A binder at this site has to cover aromatic and aliphatic side chains spread over neighbouring helices, while also accommodating the charged groups and exposed backbone beside them. The target is a peptidase M4 C-terminal domain-containing protein from Burkholderia ubonensis, and the binder is a 66-residue minibinder with three helices.

Target sequence: MEGRRSSTAYNESTSDIFGTLVKYYANNPKDPGNYVIGARVINGGLRKMYKQDLDGRSYSCYPSGGFSWWNPRHDPHYTSGVGNRFFYLLSEGPVVPATDTGLSRSQLVCNGDTSFSGLGRDKAGKIWYRTLTVYLTAGSSYPNARRASIQAANDLYGVNSVESATVARAWSAAGVN

Starting binder sequence: MKTETQFIAALQYASAVAASSDADLLEDIGNDAREFIKEVDPDSPNYKKLIKKADRLLKRAEELRQ

All structures are predicted, and effects on binding are read from those models rather than measured. At the start, the binder's first helix lies across target Phe18, Leu21, Val22 and Tyr129, and its second runs past target Lys126, Tyr129 and Thr133. Each mutant is made from and compared with the parent sequence, meaning the best design so far.

## Arginine in place of Ala16

Ala16, in the binder's first helix, rests against target Val22. With arginine introduced, the predicted affinity for the target falls sharply. The model finds no reliable docking position, probably because a long, charged side chain cannot fit where a methyl group meets a hydrophobic surface. Alanine stays.

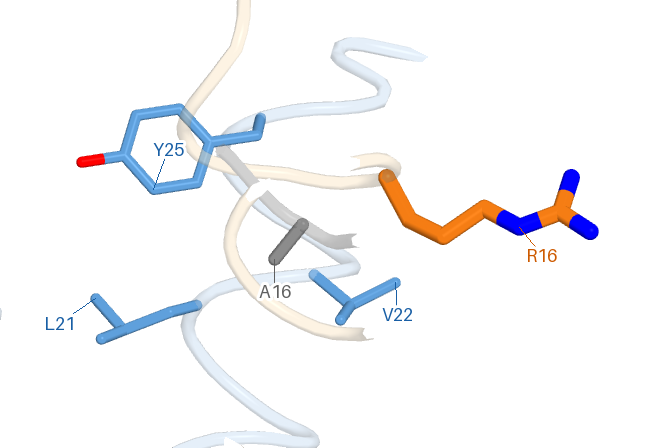
Arginine (orange) in place of Ala16 (gray), laid onto the parent pose, with target Leu21, Val22 and Tyr25 in blue. These views use one predicted model apiece and draw its polar contacts as dashes; some don't hold up in repeat predictions, and the text doesn't count them.

## Lysine in place of Ile29

Ile29, in the binder's second helix, lies against target Lys126 and Tyr129. Lysine here is a probable impairment to binding, and is not kept. It still reaches target Lys126 but loses Tyr129, and several contacts elsewhere rearrange. The likely cost is exchanging hydrophobic cover of the ring for a positive charge beside another lysine.

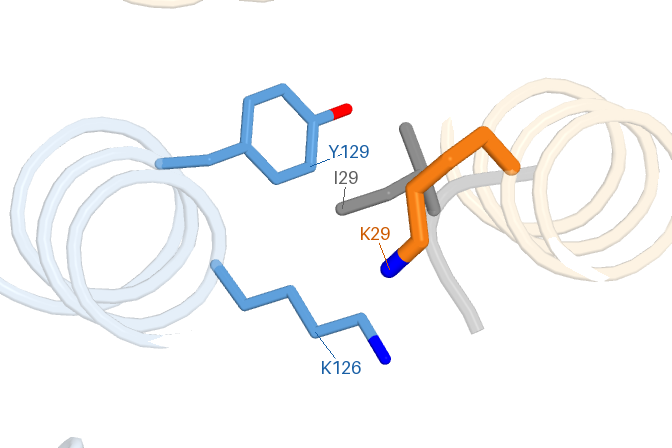
Lysine in place of Ile29, with target Lys126 and Tyr129.

## Tryptophan in place of Gln12, histidine in place of Phe36

Binder Gln12, in the first helix, grazes target Val22, while Phe36, in the second, leans on target Thr133. Predicted binding with the pair worsens, so the parent sequence stands. The tryptophan meets target Ser15 and Phe18 and the histidine retains target Thr133, but binder Ile29 loses target Lys126. Added aromatic contact does not guarantee a gain, though neither replacement can be blamed separately.

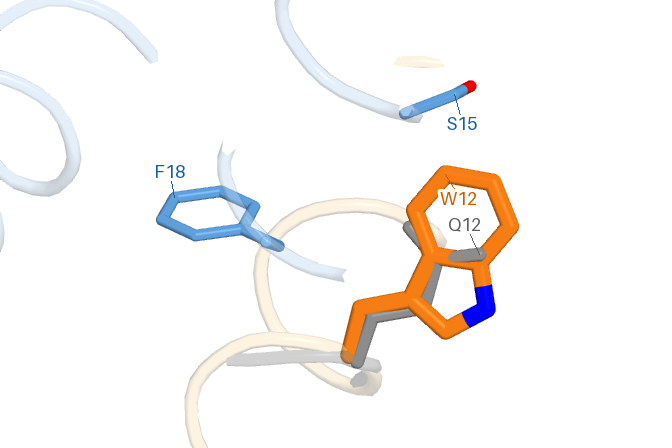
Tryptophan in place of Gln12, with target Ser15 and Phe18.

## Aspartate in place of Ser20

Ser20 sits in the loop after the binder's first helix and has no consistent target contact. Under the aspartate variant, interaction with the target is expected to be strongly disfavoured. No dependable complex emerges, and serine stays. The old contacts do not explain this, though a larger, charged group may be hard to accommodate near target Tyr25.

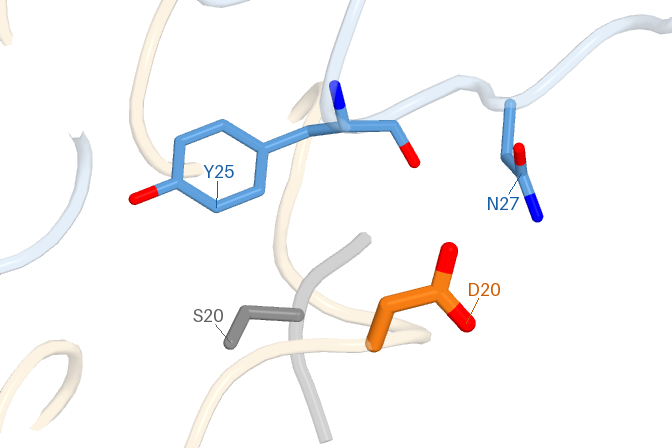
Aspartate in place of Ser20, laid onto the parent pose, with target Tyr25 and Asn27.

## Alanine in place of Ile37

Binder Ile37, in the second helix, makes no lasting contact with the target. With alanine introduced, the computed affinity rises, and this mutant becomes the parent sequence. Ala37 also stays off the target, but binder Ala10 gains a backbone hydrogen bond to target Tyr129, and binder Tyr13 reaches target Tyr25. The smaller side chain may let the helices settle differently.

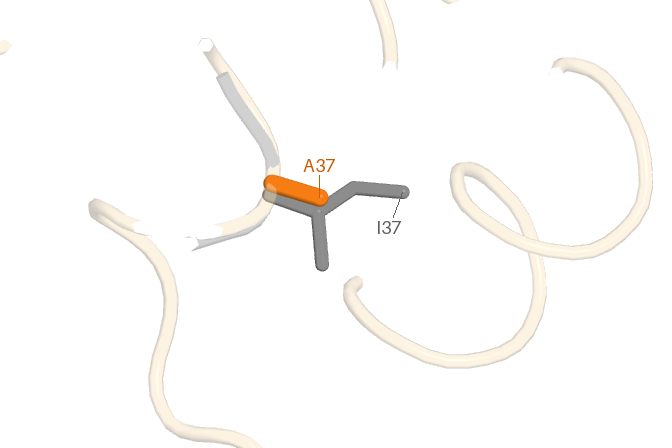
Alanine in place of Ile37, with no target residue close enough to draw.

## Asparagine in place of Asp22

Binder Asp22, in the loop, puts its negative charge close to that of target Asp122. Asparagine here is a probable improvement in binding, and is carried forward. The amide hydrogen bonds to target Asp122, plausibly turning a repulsion into an attraction with little change in size. The pose shifts too: binder Gln6, Ala9 and Gln12 gain contacts with target Thr133, Leu132 and Phe18, respectively. The two contacts that arrived with Ala37 disappear, as does the packing of binder Asp28 against target Lys126.

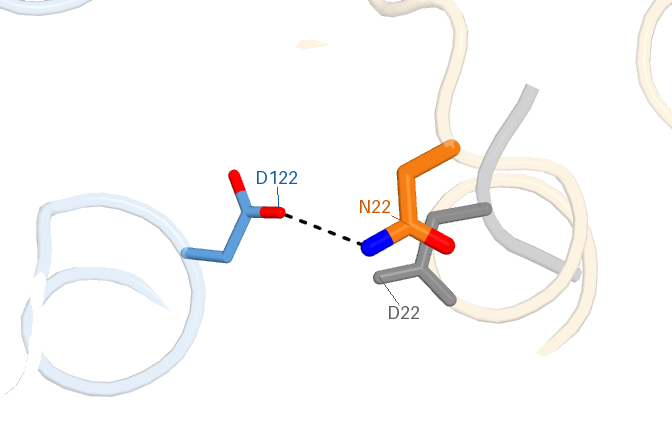
Asparagine in place of Asp22, with target Asp122.

## Aspartate in place of Ser21

Binder Ser21, in the same loop, has no regular partner on the target. Modelled binding with aspartate holds at about the same level, and serine is retained. The aspartate finds no partner either, which suggests that its charge sits clear of the interface.

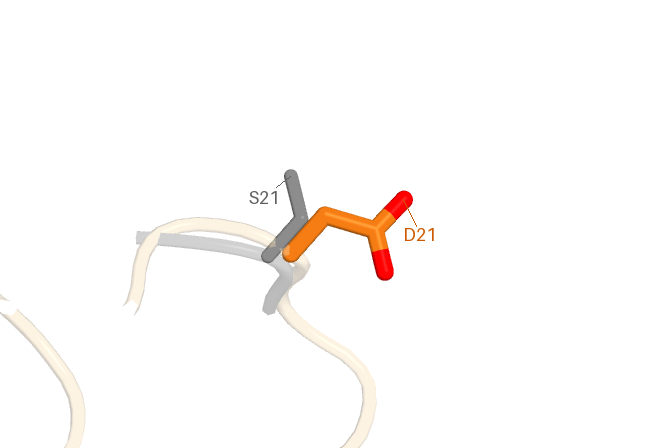
Aspartate in place of Ser21, with no target residue near enough to show.

## Leucine in place of Ala33, alanine in place of Lys59

Binder Ala33, in the second helix, only brushes target Tyr129, and Lys59, in the binder's third helix, has no stable target contact. Under this double variant, interaction is predicted to be favoured, and both replacements join the parent sequence. Neither adds a contact, and binder Ala10 loses its packing against target Tyr129, so the contacts do not explain the gain. Better packing or helix stability within the binder is possible, from either replacement.

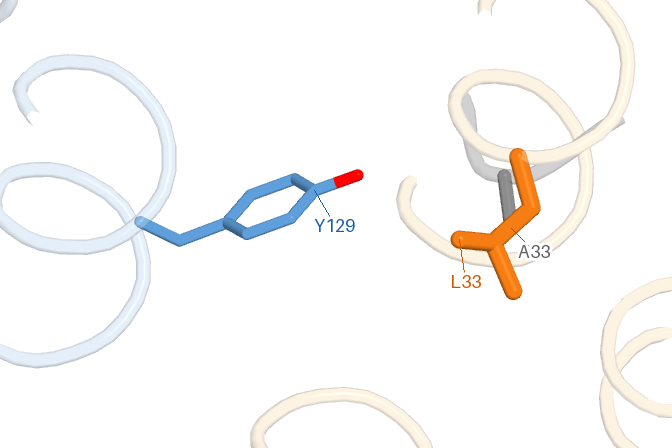
Leucine in place of Ala33, with target Tyr129.

## Leucine in place of Gln6, isoleucine in place of Leu25

Binder Gln6, in the first helix, touches target Thr133 and hydrogen bonds to the backbone of target Leu136. Binder Leu25, in the second, lies against target Asp122 and Lys126. With both replacements introduced, predicted affinity drops steeply, and neither is kept. The binder has no convincing placement. Leucine cannot make glutamine's side-chain hydrogen bond, a likely cause, but the different branching of isoleucine may also matter.

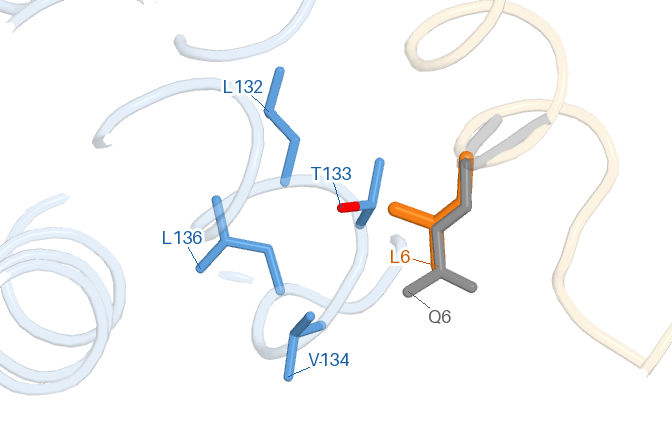
Leucine in place of Gln6, laid onto the parent pose, with target Leu132, Thr133, Val134 and Leu136.

## Lysine in place of Asn31

Binder Asn31, in the second helix, does not steadily engage the target. For predicted binding, lysine here is a probable wash, and the parent sequence is unchanged. The lysine likewise forms no steady contact, so this position presumably faces solvent.

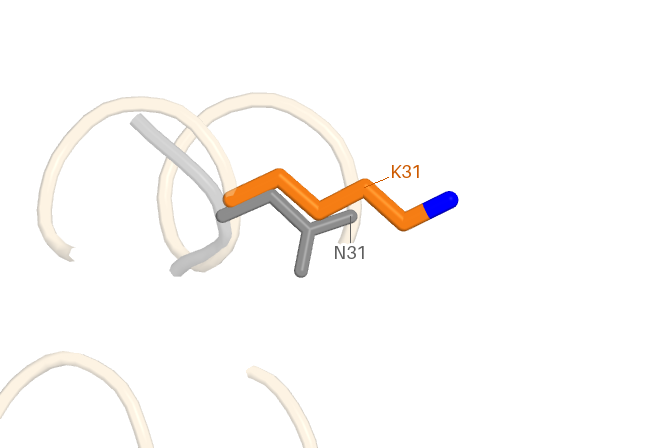
Lysine in place of Asn31, with no target residue within drawing range.

## Proline in place of Ser15, glutamine in place of Ala19, aspartate in place of Ser21

In the binder's first helix, Ser15 has no persistent target contact and Ala19 lightly touches target Tyr25 and Ala26. Binder Ser21, in the loop, remains without a partner. Predicted binding with all three replacements worsens greatly, and the set is dropped. No trustworthy pose remains. Proline is the main suspect, since it disrupts helices and the aspartate alone made little difference earlier.

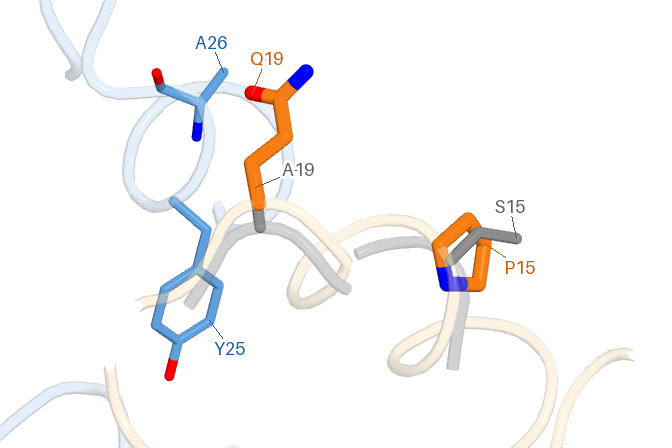
Glutamine in place of Ala19 and proline in place of Ser15, laid onto the parent pose, with target Tyr25 and Ala26.

## Proline in place of Ser15

This mutant changes only binder Ser15, which has no steady hold on the target. Under the proline variant, interaction is expected to be heavily disfavoured, and serine stays. The model again cannot place the binder reliably, so proline alone is enough to account for the preceding result. Lacking a backbone amide hydrogen, it probably distorts the helix that presents binder Tyr13 and Ala16.

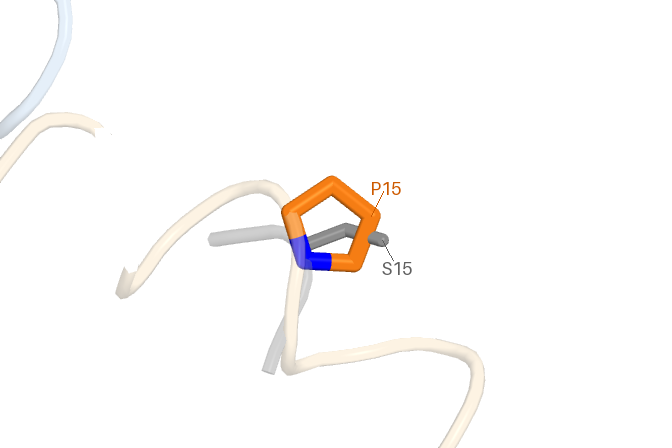
Proline in place of Ser15, laid onto the parent pose, with no target residue close enough to draw.

## Isoleucine in place of both Ala19 and Ser20

Binder Ala19 skims target Tyr25 and Ala26, and in the current parent sequence binder Ser20 rests on that tyrosine. With two isoleucines introduced, computed affinity falls a long way, and the pair is discarded. There is no well-defined complex to inspect. Two branched side chains may crowd the turn out of the first helix. Limited room at position 20 would also fit the aspartate result, although neither isoleucine is tested alone.

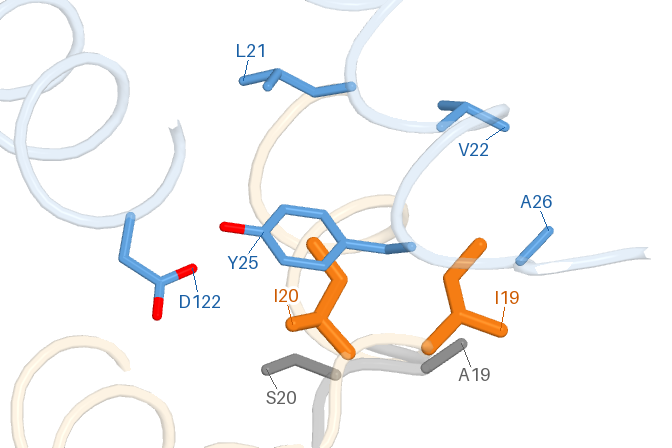
Isoleucines in place of Ala19 and Ser20, laid onto the parent pose, with target Leu21, Val22, Tyr25, Ala26 and Asp122.

## Glutamine in place of Ala19

Here the only residue replaced is binder Ala19, with its glancing contact to target Tyr25 and Ala26. Glutamine is a probable wash for modelled binding, and the parent sequence stands. It lies more fully against both target residues, but the cost of restraining a flexible polar side chain may offset that contact.

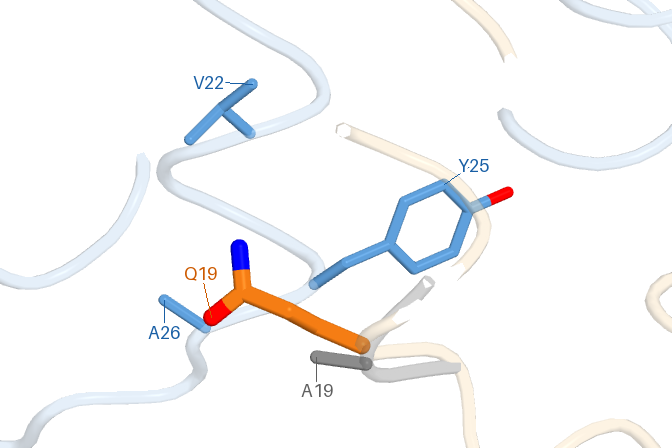
Glutamine in place of Ala19, with target Val22, Tyr25 and Ala26.

## Glutamine in place of Tyr13

Binder Tyr13, in the first helix, nestles among target Phe18, Leu21, Gly125 and Tyr129 and hydrogen bonds to the backbone of target Lys126. Predicted binding with glutamine worsens severely, so tyrosine stays. The mutant has no credible bound arrangement. Glutamine can form hydrogen bonds, but it probably cannot fill this hydrophobic pocket as a ring does.

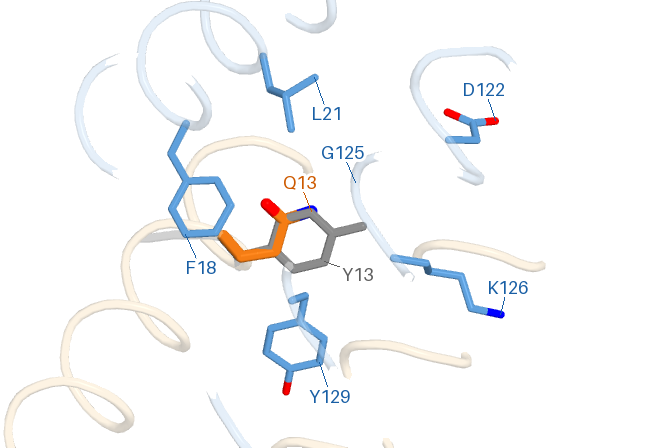
Glutamine in place of Tyr13, laid onto the parent pose, with target Phe18, Leu21, Asp122, Gly125, Lys126 and Tyr129.

## Isoleucine in place of Phe7, glutamine in place of Ala19, tyrosine in place of Lys53

Binder Phe7, in the first helix, and Lys53, in the third, have no sustained target contacts, while binder Ala19 just reaches target Tyr25 and Ala26. Under this triple variant, interaction is predicted to be favoured, and all three replacements are kept. Gln19 again settles against those two target residues, Ile7 and Tyr53 stay off the target, and binder Val17 loses target Tyr25. Since glutamine alone changes little, the gain presumably needs one or both of the other replacements, in a way the contacts do not reveal.

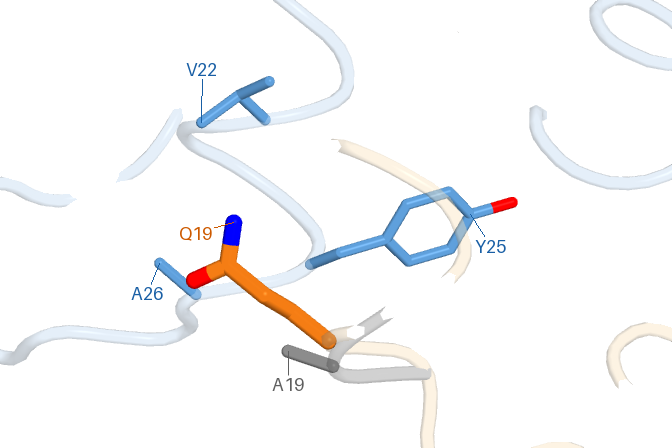
Glutamine in place of Ala19 in the triple mutant, with target Val22, Tyr25 and Ala26.

## The resulting design

This last mutant is the best overall, with a confidently modelled interface and far better predicted binding than the start. It carries Ile7, Gln19, Asn22, Leu33, Ala37, Tyr53 and Ala59.

Final binder sequence: MKTETQIIAALQYASAVAQSSNADLLEDIGNDLREFAKEVDPDSPNYKKLIKYADRLLARAEELRQ

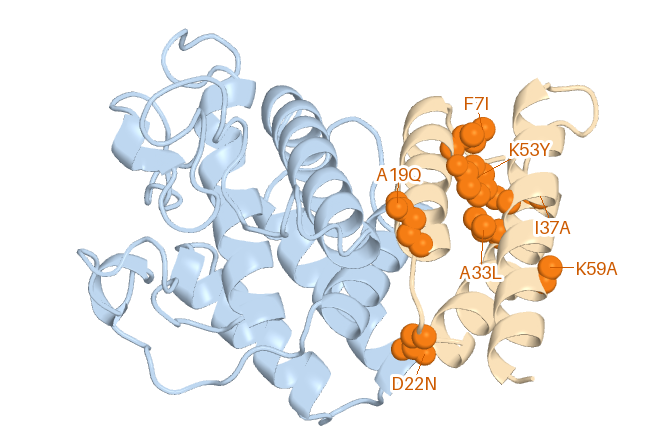
The whole final complex, with the target pale blue, the binder pale orange and the side chains that differ from the start as orange spheres.

The predictions favour an unbroken first helix with tyrosine at binder position 13, filling the pocket between target Phe18 and Tyr129 and bonding to the backbone of target Lys126. They favour a small residue at position 16, against target Leu21 and Val22, and probably glutamine at position 6, which bonds to the backbone of target Leu132 and Leu136. In the loop, the preference is for a small serine at position 20 and a neutral hydrogen-bonding amide at position 22, facing target Asp122.

On the second helix, the models favour a hydrophobic residue at position 29 against target Tyr129. Around it, binder Leu25 and Phe36 supply packing, binder Asp28 forms a salt bridge with target Lys126, and binder Asp32 hydrogen bonds to target Tyr129. Positions away from the interface can also help, as alanine at 37 suggests.

The predictions argue against proline within the first helix, loss of the ring at position 13, bulky or charged residues at 16 and 20, negative charge beside target Asp122, and positive charge at 29 beside target Lys126.